An arginine stands out at this site on the GYD domain-containing protein from Trebonia sp., a long, charged side chain beside a helical surface made largely of alanine, valine, isoleucine and leucine. The design set against it was a 64-residue minibinder. All structures and binding outcomes described here came from computational prediction, and none was measured.

Target sequence: MSTYLYHLVQTPATLAKLIAAPEDRRQTIEPIYKAVGGSVLGFWYGVGGTDVYVLGDLPDDVVATALATRVTSSGAFSSVTTTKLLTVADMLTALGGSAATAAYRAPGEPA

Starting binder sequence: NNSSRSSRSVDPADRAIIRAAERKANEPGLTAEERQIIIDFLEQFYPDDEQAIRIVQRAKDAAQ

This is the structural model for those sequences.
């Protein structure tokens, strides 16, 4: 189970359809998340209504990618971006591992 | 050899979603509400997929 943020950009055609027949898109997608053992944590629009942000939990990267590609293939969005998020605990674990790998030299730094 | 000749070709992404739904359907303590959500989802999105049809049938049988 991991947390993903989707950023979706609605097309003008999608907006025209939603103006003609408004719907609660959060209620439409929540069953999809629940059916795979996930959950929607948040659903927002950017001011202006073109951007959509969905934060939720999904079982793994493959399921998250499958949903993203299914949504992309619908043609309703001009852009679909998926960001996998780390918890604070994950980040603290990663920082501990970085300290153990002190051999890394940044590009352009002296050997 | 000649397993399923009538299967519909679905991409690997759909297979991953269907498998995730199956794992959820097999969880101990699945509620009647959760079971119905899975049934409705699979019937809406994968009405012709043989694996999804089997999952739905098993879920409906468990509800009786």
């Amino acid at each position: 189970m991991s947390t993903y943020l989707y950023h979706l950009v609605q097309t003008p055609a999608t907006l025209a359809k939603l103006i003609a027949a408004p719907e609660d898109r959060r209620q439409t997608i929540e069953p999809i998340y629940k059916a795979v053992g996930g959950s929607v944590l948040g659903f927002w629009y950017g001011v202006g209504g073109t951007d959509v942000y969905v934060l939720g939990d999904l079982p793994d990267d493959v399921v998250a990618t499958a949903l993203a590609t299914r949504v992309t293939s619908s043609g309703a969005f001009s852009s679909v971006t998926t960001t996998k998020l780390l918890t604070v605990a994950d980040m603290l674990t990663a920082l501990g591992g970085s300290a153990a790998t002190a051999a890394y030299r940044a590009p352009g730094e002296p050997a | 050899n000649n397993s399923s000749r009538s299967s519909r070709s679905v991409d690997p992404a759909d297979r991953a979603i269907i498998r995730a739904a199956e794992r959820k359907a097999n969880e101990p303590g699945l509620t009647a509400e959760e079971r119905q959500i899975i049934i409705d989802f699979l019937e809406q999105f994968y009405p012709d997929d043989e694996q999804a049809i089997r999952i739905v049938q098993r879920a409906k049988d468990a509800a009786q």

On the binder's first helix, D14 formed a salt bridge with that arginine, target R70, and R23 formed another with target D60. Binder A13 rested against target A66, A16 against V62, I17 against A66 and L67, A20 against V36, and K24 against G37. On the second helix, binder I37 met target P31, K34 and A35, I38 met A35, F41 covered I32 and A35, and F45 met I32. Each trial was built on and compared with the reference, the best design up to that point.

## Trial 1: Y46D

Binder Y46, in the loop after the second helix, grazed target R70. Y46D seemed to diminish predicted affinity, and the starting design remained the reference. The variant could not be placed reliably on the target. Aspartate might have paired with the arginine, but losing the aromatic ring perhaps cost more than the charge could repay.

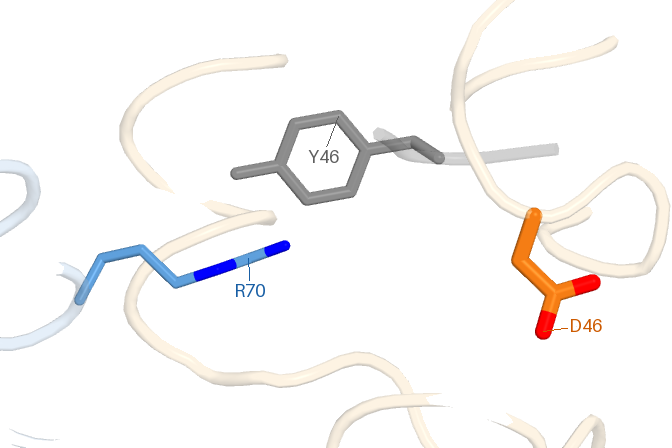
Y46D beside target R70, with the old side chain in gray, the new one in orange and the target in blue. Throughout, dashed lines are the polar contacts of just the one model drawn; a bond that most other predictions lack is treated as absent in the text.

## Trial 2: A21Q

Binder A21, on the first helix, made only glancing contact with target A35 and V36. Predicted binding for A21Q versus the reference was weaker, and the change was dropped. No dependable binding arrangement emerged. A longer, polar side chain was probably hard to accommodate against these nonpolar residues.

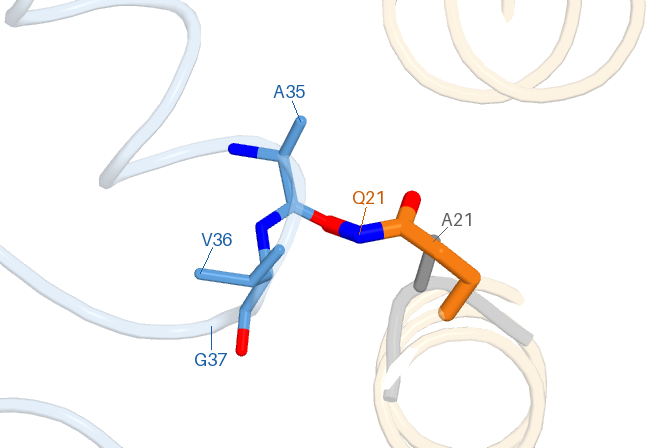
A21Q with target A35, V36 and G37.

## Trial 3: D14Q and A20D

On the binder's first helix, D14 held the salt bridge to target R70, and A20 lay against target V36. When D14Q and A20D were made, modelled binding went down, and neither was kept. The binder's position became uncertain. Removing a charge pair and putting a carboxylate against valine were both plausible costs, which this trial could not separate.

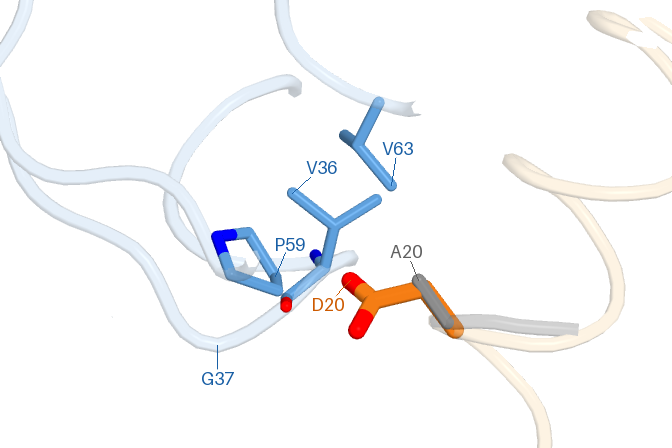
A20D, with the variant laid onto the earlier design's pose, near target V36, G37, P59 and V63.

## Trial 4: A20M

Binder A20, the small neighbour of target V36, was next changed alone to methionine. A20M appeared detrimental to predicted binding and was set aside. There was no trustworthy complex from which to read new contacts. Since methionine is also nonpolar, the likely difficulty was its length in a closely fitting spot.

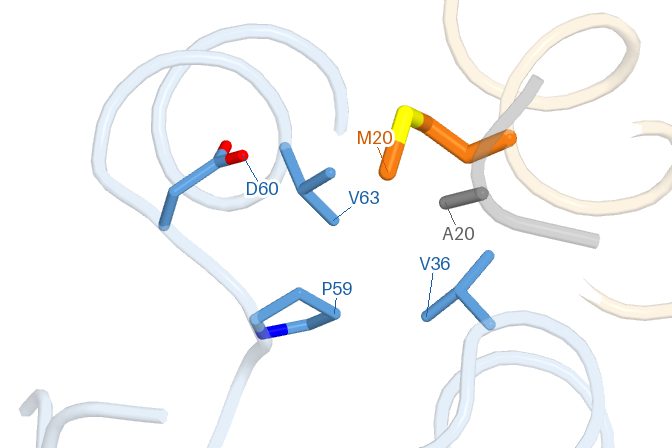
A20M with target V36, P59, D60 and V63.

## Trial 5: A13F

Binder A13, early in the first helix, sat against target A66. The binder with A13F was expected to bind less avidly than the reference, so alanine stayed. The prediction did not settle on a clear placement. A bulky, wholly nonpolar ring may have been a poor match for this end of the site, near the polar target residues T69 and R70.

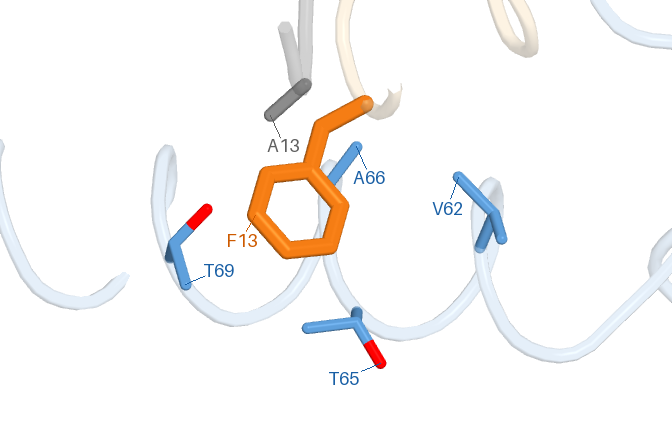
A13F with target V62, T65, A66 and T69.

## Trial 6: A13H and F41M

Binder A13 touched target A66, while F41, on the second helix, covered target I32 and A35. With A13H and F41M introduced, computed affinity held roughly steady, and the reference was unchanged. H13 hydrogen-bonded to target T69 and lay against T69 and R70, while M41 reached target P31 as well as I32 and A35. Histidine's polar ring may have suited those neighbours better than phenylalanine had, but the new contacts brought no net gain.

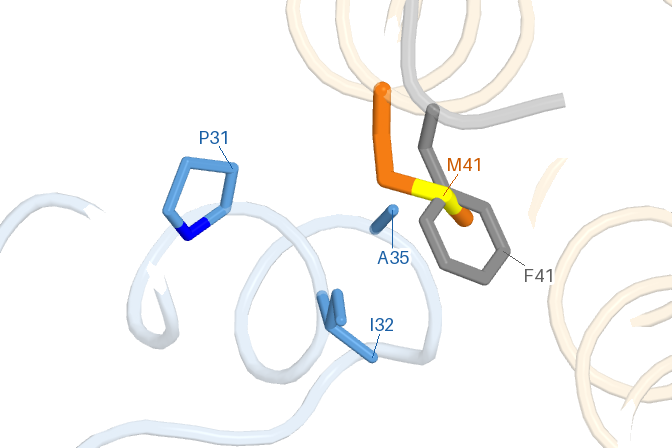
F41M, one of the paired changes, with target P31, I32 and A35.

## Trial 7: F41M

Here the binder's F41 ring, over target I32 and A35, was replaced on its own. F41M seemed to leave predicted affinity intact and was not adopted. Methionine again contacted target P31, I32 and A35, suggesting that a flexible hydrophobic chain could stand in for the ring. Comparison with the previous trial implied that A13H was also about neutral, at least alongside M41.

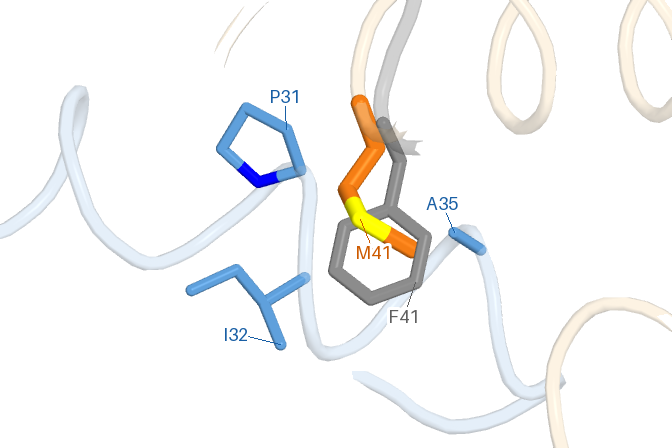
F41M alone, with target P31, I32 and A35.

## Trial 8: Y46F

This change removed the hydroxyl from binder Y46, the loop residue that brushed target R70. Predicted binding for Y46F versus the reference was about equivalent, and tyrosine stayed. F46 made no persistent contact with the target, so the light touch on R70 looked dispensable. Taken with Y46D, this suggested that the ring mattered more than the hydroxyl, possibly by supporting the binder's own fold.

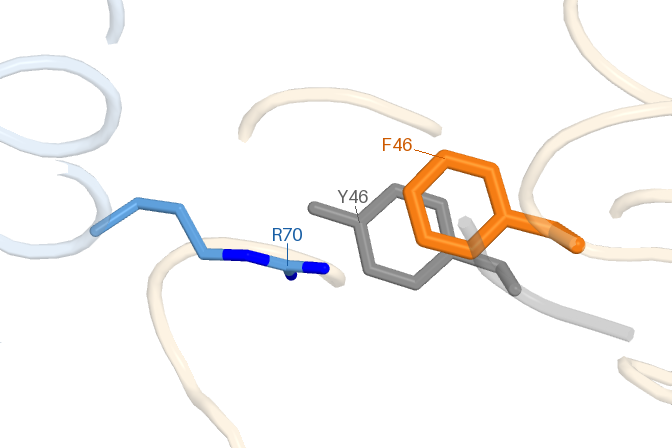
Y46F beside target R70.

## Trial 9: F45Y

Binder F45, at the end of the second helix, leaned on target I32. When F45Y was made, modelled binding went up sharply, and this variant became the reference. Y45 kept the contact with I32, and on the other helix binder A20 gained one with target V63.

The contacts did not explain a gain so large, and no hydrogen bond from the new hydroxyl to the target was identified. Tyrosine may have kept the hydrophobic fit while offering a more suitable polar edge, or helped the binder seat itself a little differently.

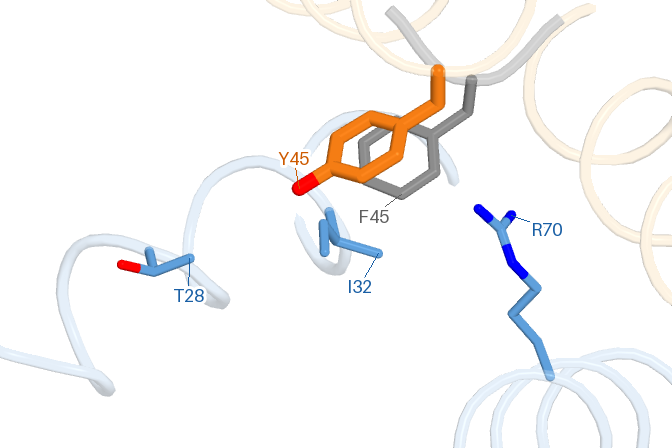
F45Y with target T28, I32 and R70.

## Trial 10: A20G and F41D

Binder A20 now touched target V36 and V63, and F41 still covered target I32 and A35. Together, A20G and F41D appeared severely detrimental to predicted binding, and both were discarded. No credible docked position remained. Glycine removed a methyl group and tends to loosen helices, while aspartate brought charge to a nonpolar patch; either or both could have been responsible.

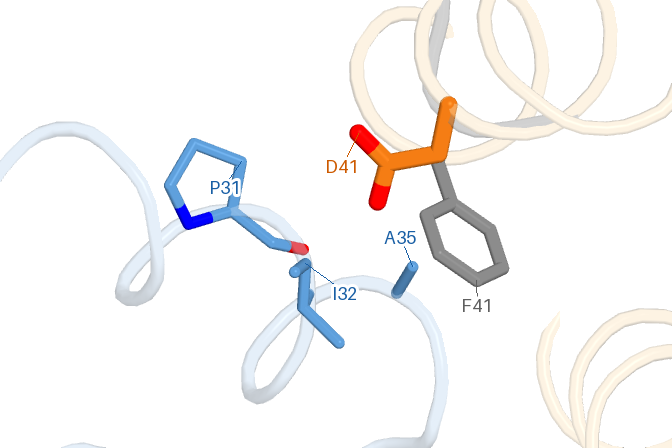
F41D, with the variant laid onto the earlier design's pose, near target P31, I32 and A35.

## Trial 11: I17M and A21G

In the binder's first helix, I17 fitted against target A66 and L67, and A21 skimmed target A35 and V36. The binder with I17M and A21G was expected to bind far less avidly than the reference and was not kept.

M17 touched target V36 and A66 but no longer L67, while G21 stayed in faint contact with A35 and V36. Binder A20 lost target V63, although binder I37 picked up target P31 again. The first helix may have sat less well without the branched isoleucine, or become less stable with glycine, but neither change was tested alone.

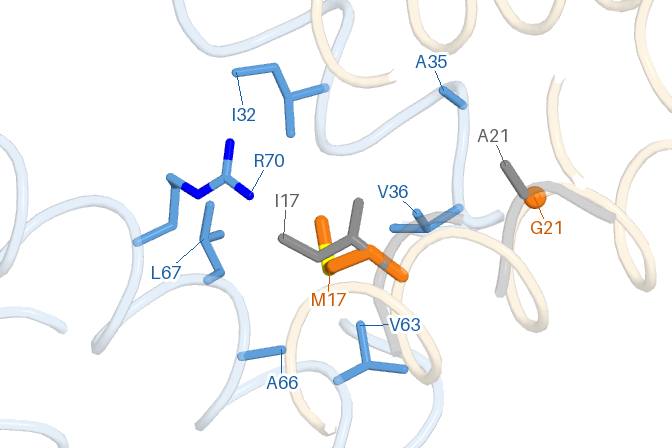
I17M and A21G with target residues including A35, V36, V63, A66 and L67.

## Trial 12: V10I

Binder V10, near the start of the first helix, had no lasting contact with the target. With V10I introduced, computed affinity fell, and valine was retained. I10 made no lasting contact either, so the interface offered no explanation for the cost of this small addition.

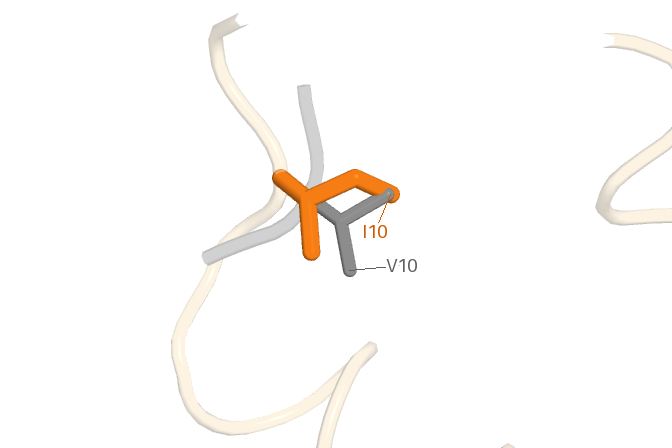
V10I, with no target residue close enough to be drawn.

## Trial 13: F41Y and Y46A

Binder F41 lay over target I32 and A35, and Y46 had been at the fringe of target R70. F41Y with Y46A seemed to diminish predicted affinity greatly, and the reference stood. The complex was too uncertain to assign contacts. A hydroxyl at position 41 may have been awkward on a nonpolar surface, and losing the ring at 46 may have unsettled the binder, but their shares of the loss remained unknown.

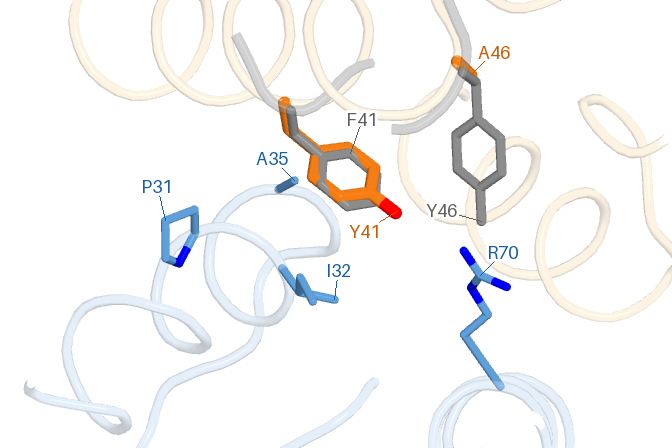
F41Y and Y46A with target P31, I32, A35 and R70.

## Trial 14: I38V

Binder I38, on the second helix, rested on target A35. Predicted binding for I38V versus the reference was stronger, and the change joined F45Y in a new reference. V38 still touched A35, while binder K24 gained a contact with target A35 and binder I37 regained target P31. Trimming the side chain by one carbon plausibly let both helices settle more closely around the target's alanine.

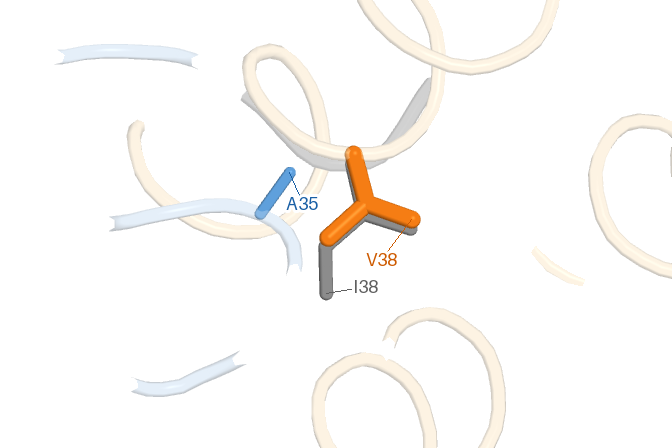
I38V with target A35.

## Trial 15: N2S

Binder N2, in the N-terminal loop, did not engage the target consistently. When N2S was made, modelled binding stayed about where it was, and the change was not carried forward. Serine found no regular partner either, as seemed reasonable for an exchange of small polar residues outside the interface.

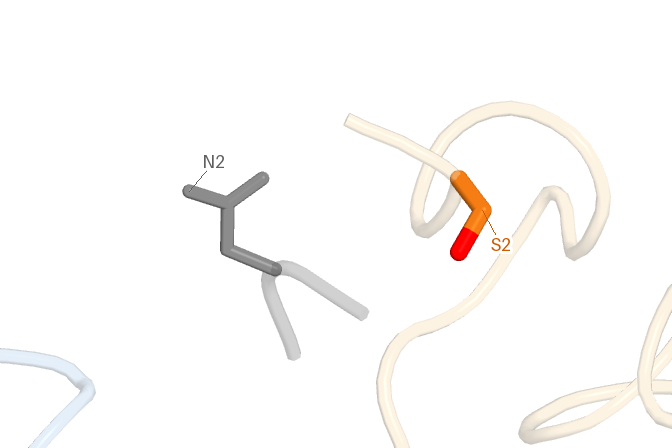
N2S, with the old binder laid onto the new pose and no target residue near enough to draw.

## Trial 16: S9E and P12A

Binder S9 and P12 lay at the beginning of the first helix, neither in sustained contact with the target. S9E with P12A appeared beneficial to predicted binding, and both entered the reference.

E9 lightly touched target T69, and A12 still had no regular target partner. Nearby, binder V10 now rested against target R70, and binder A13 reached T69. Alanine and glutamate generally favor helices more than proline and serine do, so a better-formed helix may have presented those neighbours to the target. The gain could be credited only to the pair.

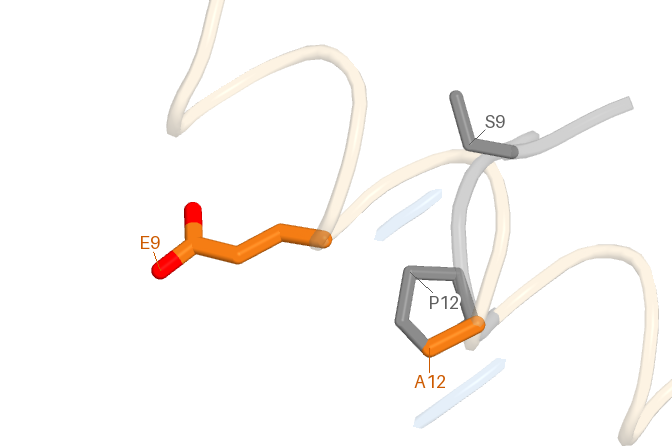
S9E and P12A, with the old binder laid onto the new pose and no target residue close enough to be drawn.

## Trial 17: P47G

Binder P47, in the loop beyond the second helix, had no stable contact with the target. The binder with P47G was expected to bind about as avidly as the reference, which kept its proline. G47 likewise stayed out of the interface, suggesting that backbone rigidity here mattered little.

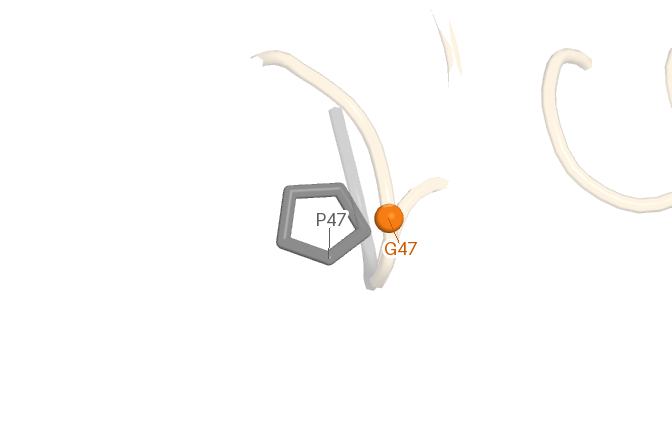
P47G, with no target residue near enough to show.

## Trial 18: Q44E

Binder Q44 sat late in the second helix without a consistent target partner. With Q44E introduced, computed affinity held about steady, and glutamine was kept. E44 gained no such partner, so its negative charge probably faced solvent, where it was easily tolerated.

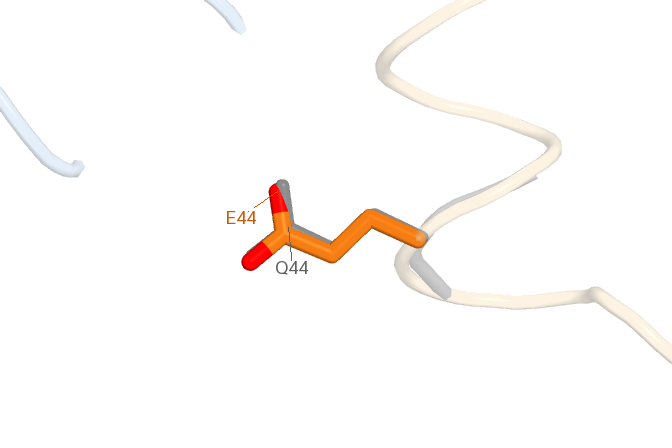
Q44E, with no target residue within drawing distance.

## The final design and what the predictions favored

The best design overall was the reference from trial 16, carrying S9E, P12A, I38V and F45Y. It was predicted to bind far better than the starting design, and its interface was modelled with confidence.

Final binder sequence: NNSSRSSREVDAADRAIIRAAERKANEPGLTAEERQIVIDFLEQYYPDDEQAIRIVQRAKDAAQ

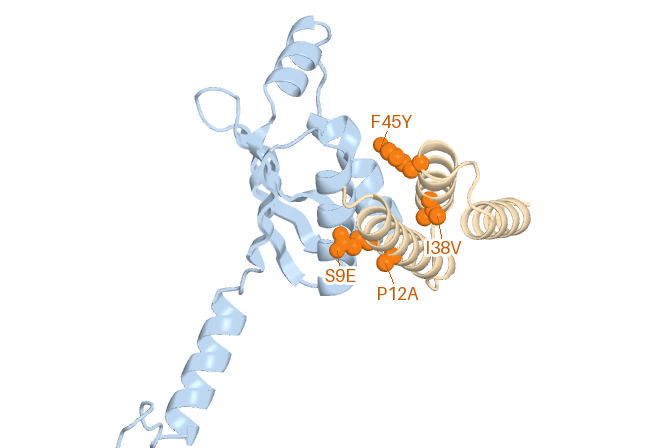
The whole final complex, with the target in pale blue, the binder in pale orange and the side chains that differ from the start as orange spheres.

The predictions favored two helices presenting a closely fitted, mostly nonpolar face. On the first, binder V10, D14 and I17 gathered around target R70, with D14 supplying the salt bridge and I17 also covering A66 and L67. Binder A13 met target A66 and T69, A20 met V36 and V63, and K24 met A35 and G37. Alanine was the preferred residue among those tried at binder positions 20 and 21, while position 13 tolerated histidine, alongside F41M, but not phenylalanine. The case for keeping the acidic D14 and branched I17 rested on their contacts and on paired changes only. The start of this helix did best with E9 and A12 together, and with valine over isoleucine at 10.

On the second helix, binder I37, V38, F41 and Y45 covered the target patch formed by P31, I32, K34 and A35. The predictions favored tyrosine at 45 most clearly, along with the compact valine at 38, a hydrophobic phenylalanine or methionine at 41, and an aromatic ring at loop position 46. The changes tried at 2, 44 and 47 made little difference. The choices to avoid were longer side chains at binder positions 20 and 21 and aspartate at 46 and, on the less direct evidence of paired changes, charge at 20, glycine at 20 or 21, and polar groups at 41.